# Substitutions in an antibody Fv modelled against a stress-response A/B barrel protein

Target, a stress-response A/B barrel domain-containing protein from Rubrobacteraceae: MVDHLVLFTVKGDARAEDVEDLLASLQGLKKEIPDVIDLSVGENFSERAQGYTHGLFARFRTVDDLRSYISHPEHLAVVEKLDALTTGRLVVDYDHEL

Starting heavy-chain and light-chain variable domains: VH: EVQLQESGPGLAKPSQTLSLTCSVTGSSITRGAWNWIRKFPGNKLEYMGYIRSGGITQYNPSLKSQISITRDTSKNHYYLQLNSVTTEDTATYYCARWLFYRRNFYVWGTGTTVTVSS VL: DIVLTQSPASLPVSLGQRATISCRASKSLLLDGNNILHWYQQKPGQPPKPLIYLASYLESGVPARFSGSGSGTDFTLNIHPVEEEDAATYYCQHFLEGQLTFGGGTKLEIK

Co-folded model of the target and the binder:
Amino acid sequence: MVDHLVLFTVKGDARAEDVEDLLASLQGLKKEIPDVIDLSVGENFSERAQGYTHGLFARFRTVDDLRSYISHPEHLAVVEKLDALTTGRLVVDYDHEL
Amino acid sequence: EVQLQESGPGLAKPSQTLSLTCSVTGSSITRGAWNWIRKFPGNKLEYMGYIRSGGITQYNPSLKSQISITRDTSKNHYYLQLNSVTTEDTATYYCARWLFYRRNFYVWGTGTTVTVSS
Amino acid sequence: DIVLTQSPASLPVSLGQRATISCRASKSLLLDGNNILHWYQQKPGQPPKPLIYLASYLESGVPARFSGSGSGTDFTLNIHPVEEEDAATYYCQHFLEGQLTFGGGTKLEIK
């Protein structure tokens, strides 16, 4: 199994409506991309956020499935929205057997 | 477009339980945080609490013994109960959507006024 | 506890002039490079309307004559030029350390 964690920071001037659309589009990737075992996205409510406003979790069977997801046309379309609305992101990918 | 609308009794008697409903359209209440705020005579605002994803609640400590916030996800409604009200609970009650990443209220309902008197 | 002190409580102003509303916090509202301080406008018979978030960003549809400034403990809402439709009560709000409070409000009145 491969878990894909993404922390991102929404721009201070991003419109709330556009952020809601981004979150809905990110959540929709679970349904649109068969390789995604599970996916969630939400607002960061931690006091220890270090400037990250949101988090995404996705799970895949293999690294090749993750690579296929990264290059998938549906994912690339959502990444355009993400790039327009965020100042940066941090990605962690790791293997596990759970 | 997210819209919120409060409804309630308008009038309550001291010692009764006050029950209010917030009806939400344009967004699912299963995502984000959904709040109650009240405005007293004299225009002071008081934050009361929220319900968020998973049914998790957080209350203003000053109200903790009186307040309950619940939801019905099938109706897309959330509720306020305030136990053992007094005349000091006379206020206009608002529901509002919270954004954690900005830590503010993005959209408010129109408000419902409740008078507590004998 | 973090206290917000708004001043003045009532602000009479002439059309076309500048209105300046102060919100002072008992503790710094700066967190991770952002000032967690927001402004709302409430006209009689209406709900509060979000006006400015994170001290200085205007909400969608808010006229450019509104501006927010300040950092740390001292924050200002400016309206210039003041128009008749700006007659309202203005509230500041913070959320830090698990606490959410509003300022006492400033009633802007047109002379």

The site comprised helical residues (A16, E17, V19, E20), strand residues (T9, V10, E43, T53, H54) and adjoining loops, and was rich in acidic side chains. Numbering is sequential along each chain, and residues without a chain label are the target's. All structures and binding outcomes were computed, and none was measured.

## Candidate 1

The substitutions were heavy-chain F to L at position 105, which had no stable target contact, and light-chain D to N at position 32, which rested against G51. Predicted binding was essentially unchanged. The leucine also stayed clear and the asparagine only grazed G51, suggesting that neither the ring nor the charge mattered much here.

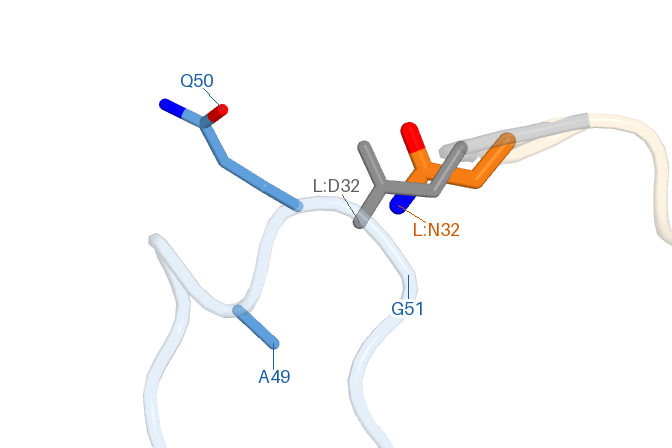
Light-chain D to N at position 32 near A49, Q50 and G51, with the old side chain gray, the new one orange and target residues blue. Each close-up shows one of several predicted models, with close polar atoms joined by dashes; the text goes by what most predictions agree on, which may be fewer bonds.

## Candidate 2

Heavy-chain G to T at position 32 accompanied heavy-chain Y to L at position 101. The glycine had grazed E43; the tyrosine, in CDR-H3, had packed against V10, V19, E43, T53 and H54, with a backbone hydrogen bond to E43. This variant was predicted to bind far less tightly than the running best. No reliable complex emerged, possibly because leucine could not fill the ring's space.

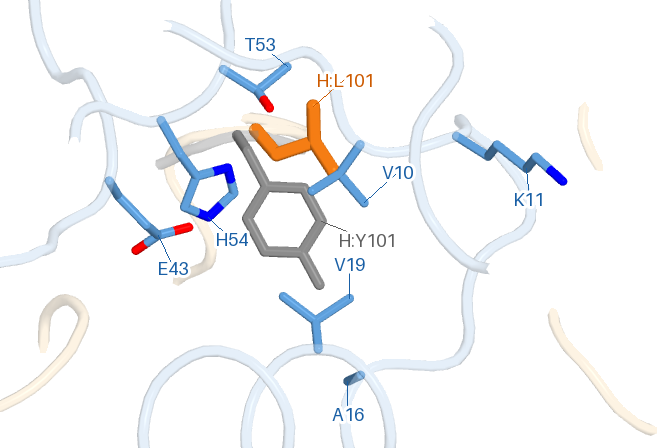
Heavy-chain Y to L at position 101 among V10, V19, E43, T53 and H54.

## Candidate 3

Heavy-chain Y to H at position 101 altered the same packed ring, while light-chain G to N at position 98 replaced a residue skirting E47. According to the prediction, the binder became much worse at holding the target. Its placement was uncertain; smaller, more polar histidine may have suited the valines poorly.

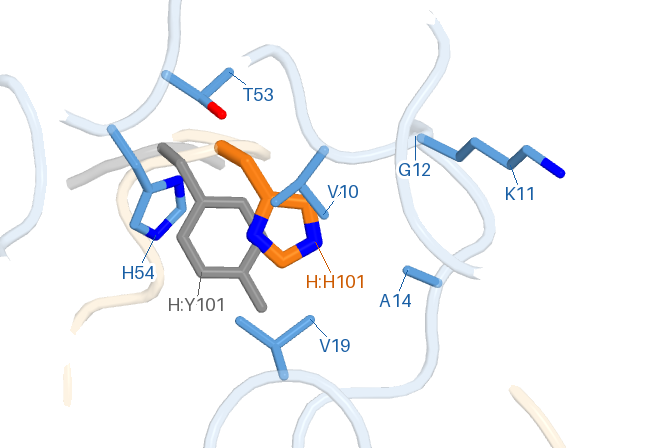
Heavy-chain Y to H at position 101 among V10, V19, T53 and H54.

## Candidate 4

The light chain received S to T at position 60, which had brushed R15 and E17, and G to D at position 98, beside E47. The predicted change was neutral. Threonine hydrogen-bonded to R15, while aspartate brought like charge near E47, and the effects may have cancelled.

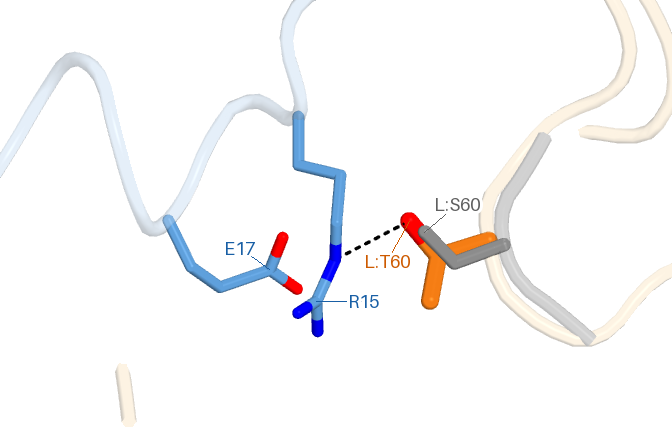
Light-chain S to T at position 60 near R15 and E17.

## Candidate 5

Heavy-chain R to N at position 97 replaced the salt-bridge partner of E20, and heavy-chain Y to L at position 106 replaced a ring lying on A16 and E17. The prediction was a much worse binder. No dependable pose was found, perhaps because both contacts with the helix were compromised together.

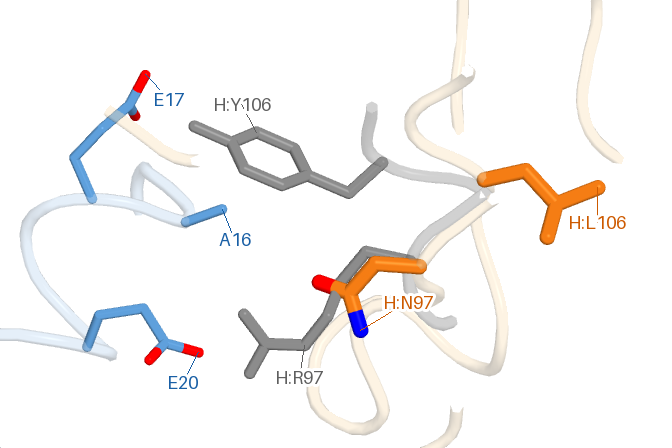
Heavy-chain R to N at position 97 and Y to L at position 106, laid onto the earlier design's pose near A16, E17 and E20.

## Candidate 6

Two heavy-chain tyrosines changed: Y to F at position 101, against the valines, and Y to E at position 106, on the helix. Modelled binding was far weaker than for the running best. The complex was poorly defined; repulsion from E17 and E20, or the missing hydroxyl, could have contributed.

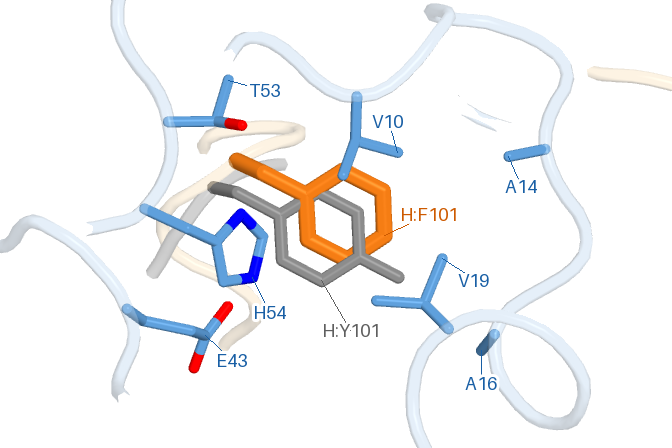
Heavy-chain Y to F at position 101 among V10, V19, E43, T53 and H54.

## Candidate 7

Heavy-chain Y to F at position 101 was paired with heavy-chain L to F at position 99, which had lightly contacted A16 and E43. The pair left the binder much worse at holding the target in the prediction. Without a trustworthy pose, crowding by the added ring could not be distinguished from loss of the hydroxyl.

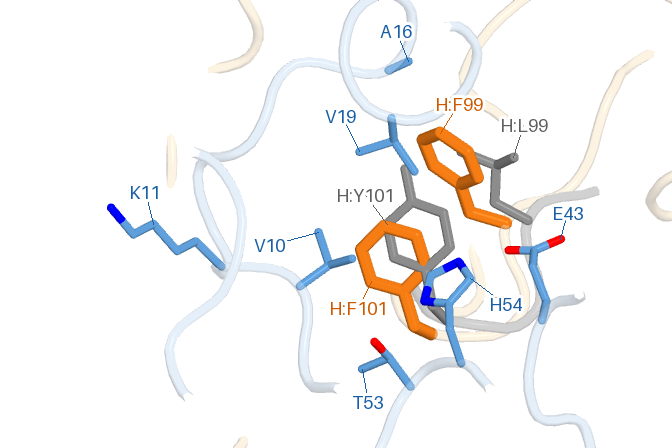
Heavy-chain Y to F at position 101 and L to F at position 99 near V10, A16, V19 and E43.

## Candidate 8

The substitutions were heavy-chain Y to W at position 106, over A16 and E17, and light-chain N to R at position 34, previously without lasting contact. The result was a predicted improvement and became the running best. Tryptophan extended the packing to E20, and arginine just reached V10. Broader helix coverage plausibly helped, though neither substitution was tested alone.

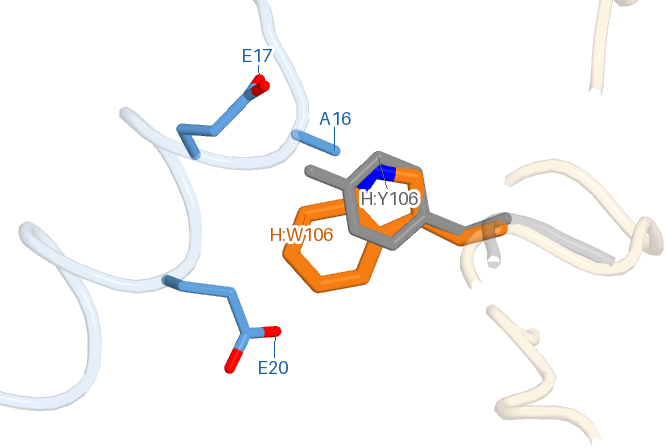
Heavy-chain Y to W at position 106 against A16, E17 and E20.

## Candidate 9

Heavy-chain L to G at position 99 joined light-chain D to S at position 32. The leucine had skimmed A16, E20 and E43, and the aspartate Q50 and G51. A much worse binder was predicted, with no credible pose. Such light contacts did not explain this; glycine may have loosened CDR-H3.

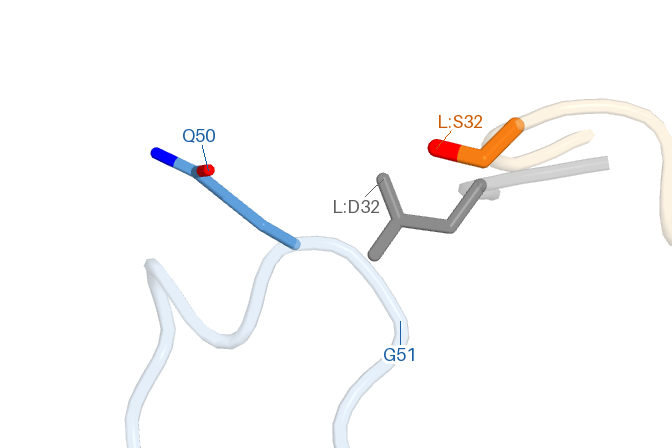
Light-chain D to S at position 32, laid onto the earlier design's pose near Q50 and G51.

## Candidate 10

The heavy chain received W to L at position 98, which had grazed E43, and W to R at position 106, on the helix. This variant was predicted to bind more tightly than the running best and replaced it. Leucine made no persistent contact, while arginine kept A16 and formed a salt bridge with E17. Light-chain D32 also gained packing on Q50 and hydrogen bonds to the Q50 and G51 backbone, so the benefit may have been partly indirect.

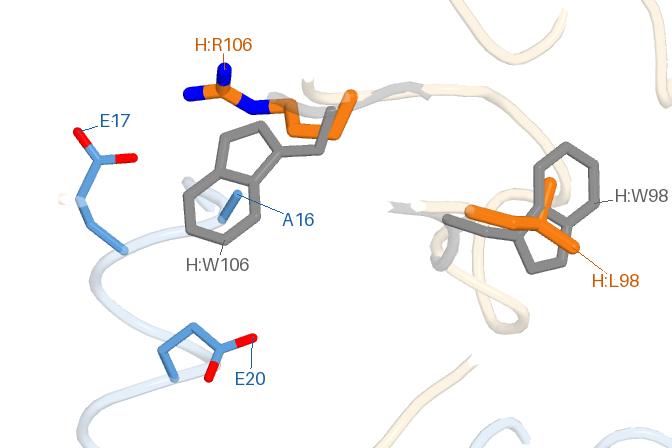
Heavy-chain W to R at position 106 and W to L at position 98, with A16, E17 and E20.

## Candidate 11

Heavy-chain Y to L at position 101, at the valine patch, was combined with light-chain F to Y at position 95, marginally touching E47. The computed hold on the target was far poorer. No reliable pose resulted, and the leucine, shared with candidate 2, was the likelier cause.

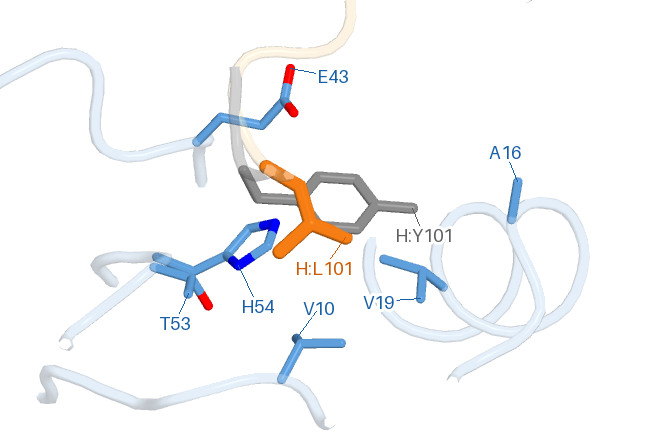
Heavy-chain Y to L at position 101 near V10, V19, T53 and H54.

## Candidate 12

Heavy-chain R to A at position 52 replaced a residue packed against F45. Light-chain R to Q at position 34 replaced one that by now hydrogen-bonded to the V10 backbone. The predicted setback was large. Neither new residue kept a contact, probably because both were too short.

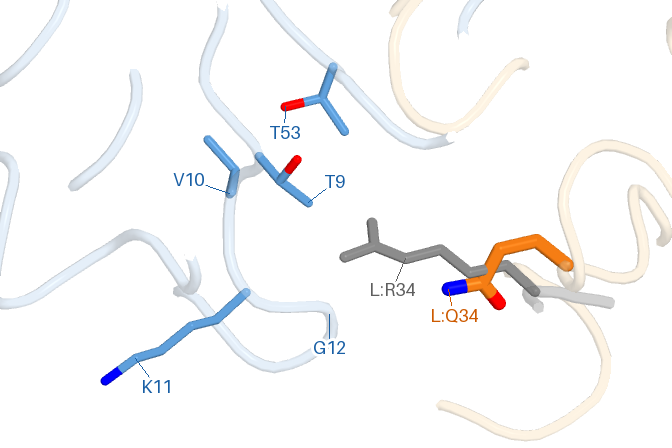
Light-chain R to Q at position 34 near T9, V10, K11, G12 and T53.

## Candidate 13

The substitutions were heavy-chain R to S at position 52, beside F45, and light-chain Y to R at position 57, which had covered G12 and D13. The model indicated a much worse binder. Serine missed F45, the new arginine kept only G12, and light-chain R34 lost its bond to V10. Candidate 12 had shared the F45 and V10 losses, suggesting that at least one mattered.

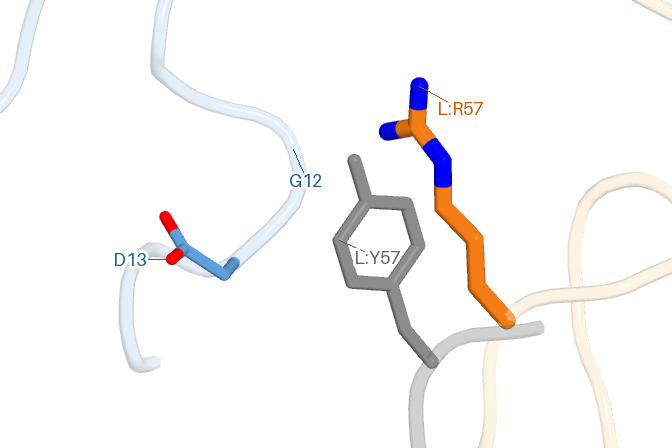
Light-chain Y to R at position 57 near G12 and D13.

## Candidate 14

Heavy-chain R to K at position 31, which had brushed Q27, accompanied heavy-chain Y to L at position 101, among the valines. Binding was predicted to be far weaker than for the running best. Lysine made no stable contact. Leucine retained V10, T53 and the backbone bond but lost packing against V19, E43 and H54. Heavy-chain L99 moved against E43, apparently without compensating for the missing ring.

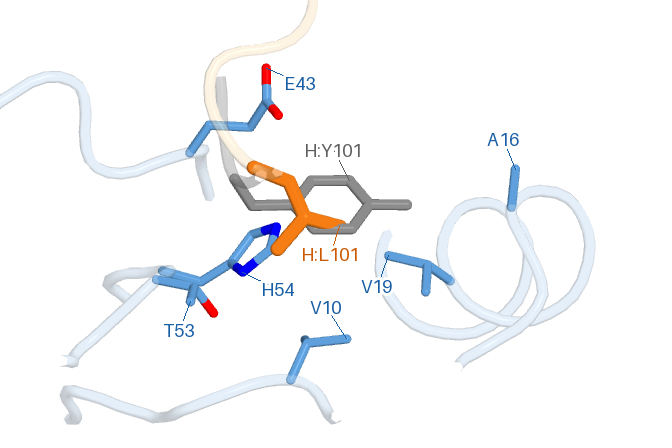
Heavy-chain Y to L at position 101 with V10, V19, E43, T53 and H54.

## Candidate 15

Heavy-chain Y to F at position 101 again altered that ring, alongside heavy-chain R to Y at position 103, the salt-bridge partner of E47. According to the prediction, the binder held the target much less well. Phenylalanine preserved the old contacts, whereas the new tyrosine merely brushed S46. Hydrogen bonds gained from light-chain S60 to R15 and light-chain G98 to E47 did not compensate. The lost salt bridge was a likely cause, although the hydroxyl could also have mattered.

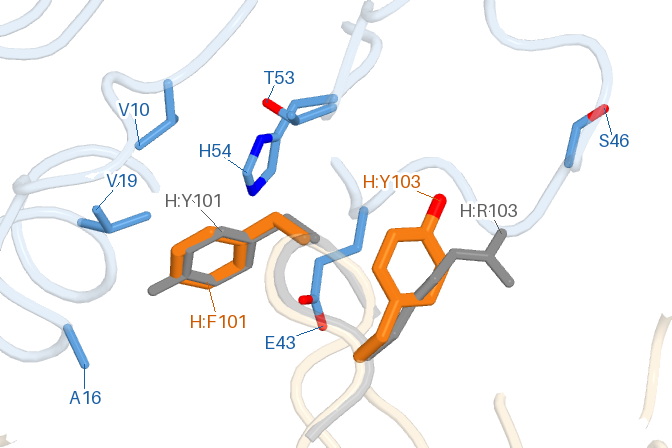
Heavy-chain Y to F at position 101 and R to Y at position 103 near V10, V19, E43 and S46.

## Candidate 16

The heavy chain received F to W at position 100 and R to W at position 106. The phenylalanine had lain against E43 and F45, with a backbone bond to E43; the arginine had engaged A16 and E17. This was a predicted improvement and was carried forward. The first tryptophan kept its predecessor's contacts, and the second covered A16, E17 and E20. Heavy-chain R97 gained a salt bridge with E43, while heavy-chain Y101 lost its backbone bond there. Larger rings and the added charge pair may both have helped.

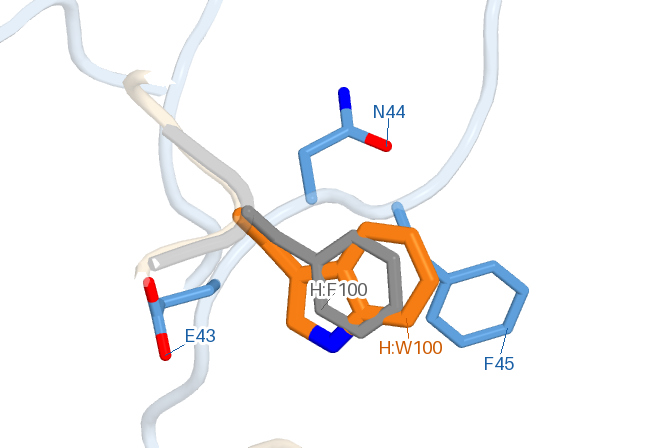
Heavy-chain F to W at position 100 beside E43, N44 and F45.

## Candidate 17

The light chain received L to I at position 31, which had leaned on E47, and L to E at position 96, which had grazed it. A worse binder was predicted. Both contacts vanished, and light-chain D32 lost most of its grip on Q50 and G51. Hydrogen bonds appeared from heavy-chain R103 to S46 and light-chain S60 to R15, but altered branching or added negative charge may have unsettled the light chain.

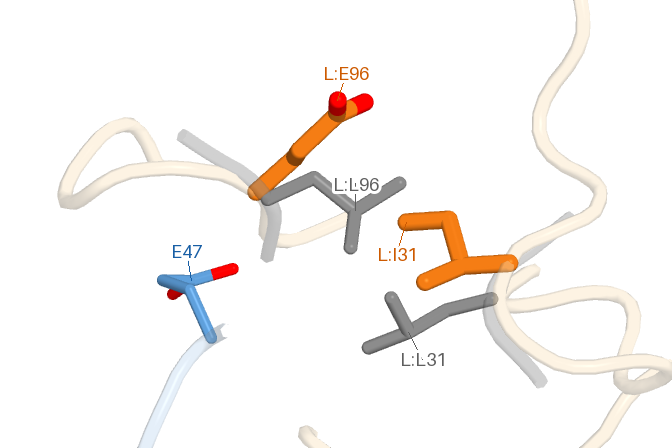
Light-chain L to I at position 31 and L to E at position 96 near E47.

## Candidate 18

Light-chain R to L at position 34 and Y to F at position 53 replaced hydrogen-bond partners of the V10 and G12 backbone, respectively. This variant was predicted to bind less tightly than the running best. Neither new side chain could donate such a bond: leucine lost contact and phenylalanine only skimmed G12. Heavy-chain Y101 also left V10, and light-chain D32 loosened from Q50 and G51, suggesting a wider shift.

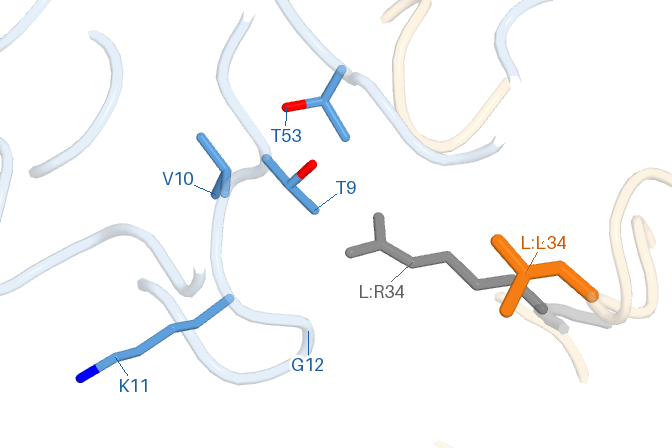
Light-chain R to L at position 34 near T9, V10, K11, G12 and T53.

## Final design and target preferences

Candidate 16 was best overall, with a confidently modelled interface and far better predicted binding than the start. It carried heavy-chain W to L at position 98, F to W at position 100 and Y to W at position 106, and light-chain N to R at position 34.

Final sequences: VH: EVQLQESGPGLAKPSQTLSLTCSVTGSSITRGAWNWIRKFPGNKLEYMGYIRSGGITQYNPSLKSQISITRDTSKNHYYLQLNSVTTEDTATYYCARLLWYRRNFWVWGTGTTVTVSS VL: DIVLTQSPASLPVSLGQRATISCRASKSLLLDGRNILHWYQQKPGQPPKPLIYLASYLESGVPARFSGSGSGTDFTLNIHPVEEEDAATYYCQHFLEGQLTFGGGTKLEIK

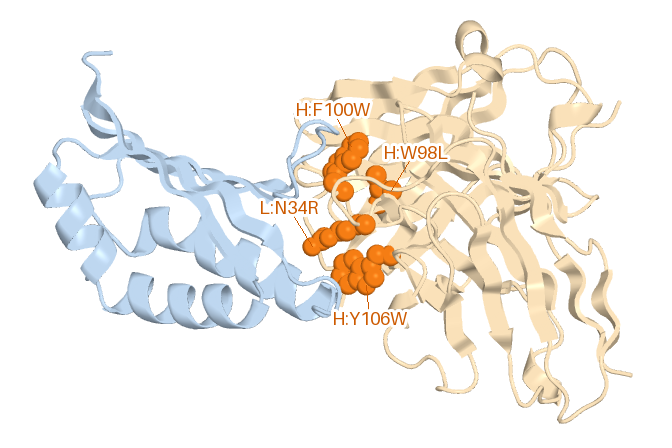
The final complex, with the target pale blue, the binder pale orange and side chains differing from the start as orange spheres.

The predictions favored a CDR-H3 combining large aromatic rings with arginines. Heavy-chain Y101 sat against V10, V19, E43, T53 and H54, heavy-chain W100 against E43 and F45, and heavy-chain W106 on the helix, where arginine also served. Heavy-chain R97 paired with E20 and E43, heavy-chain R103 paired with E47, and heavy-chain R52 supplied reach to F45. Around these, the predictions favored polar light-chain R34, Y53 and D32 for bonding to exposed backbone, with light-chain Y57 and L31 covering the loops.

Because substitutions came in pairs, individual effects remained inferences. The predictions argued against replacing heavy-chain Y101, even with phenylalanine, against shortening the contacting arginines, and against glycine or phenylalanine at heavy-chain position 99. No candidate that added an acidic residue near the target's glutamates improved predicted binding.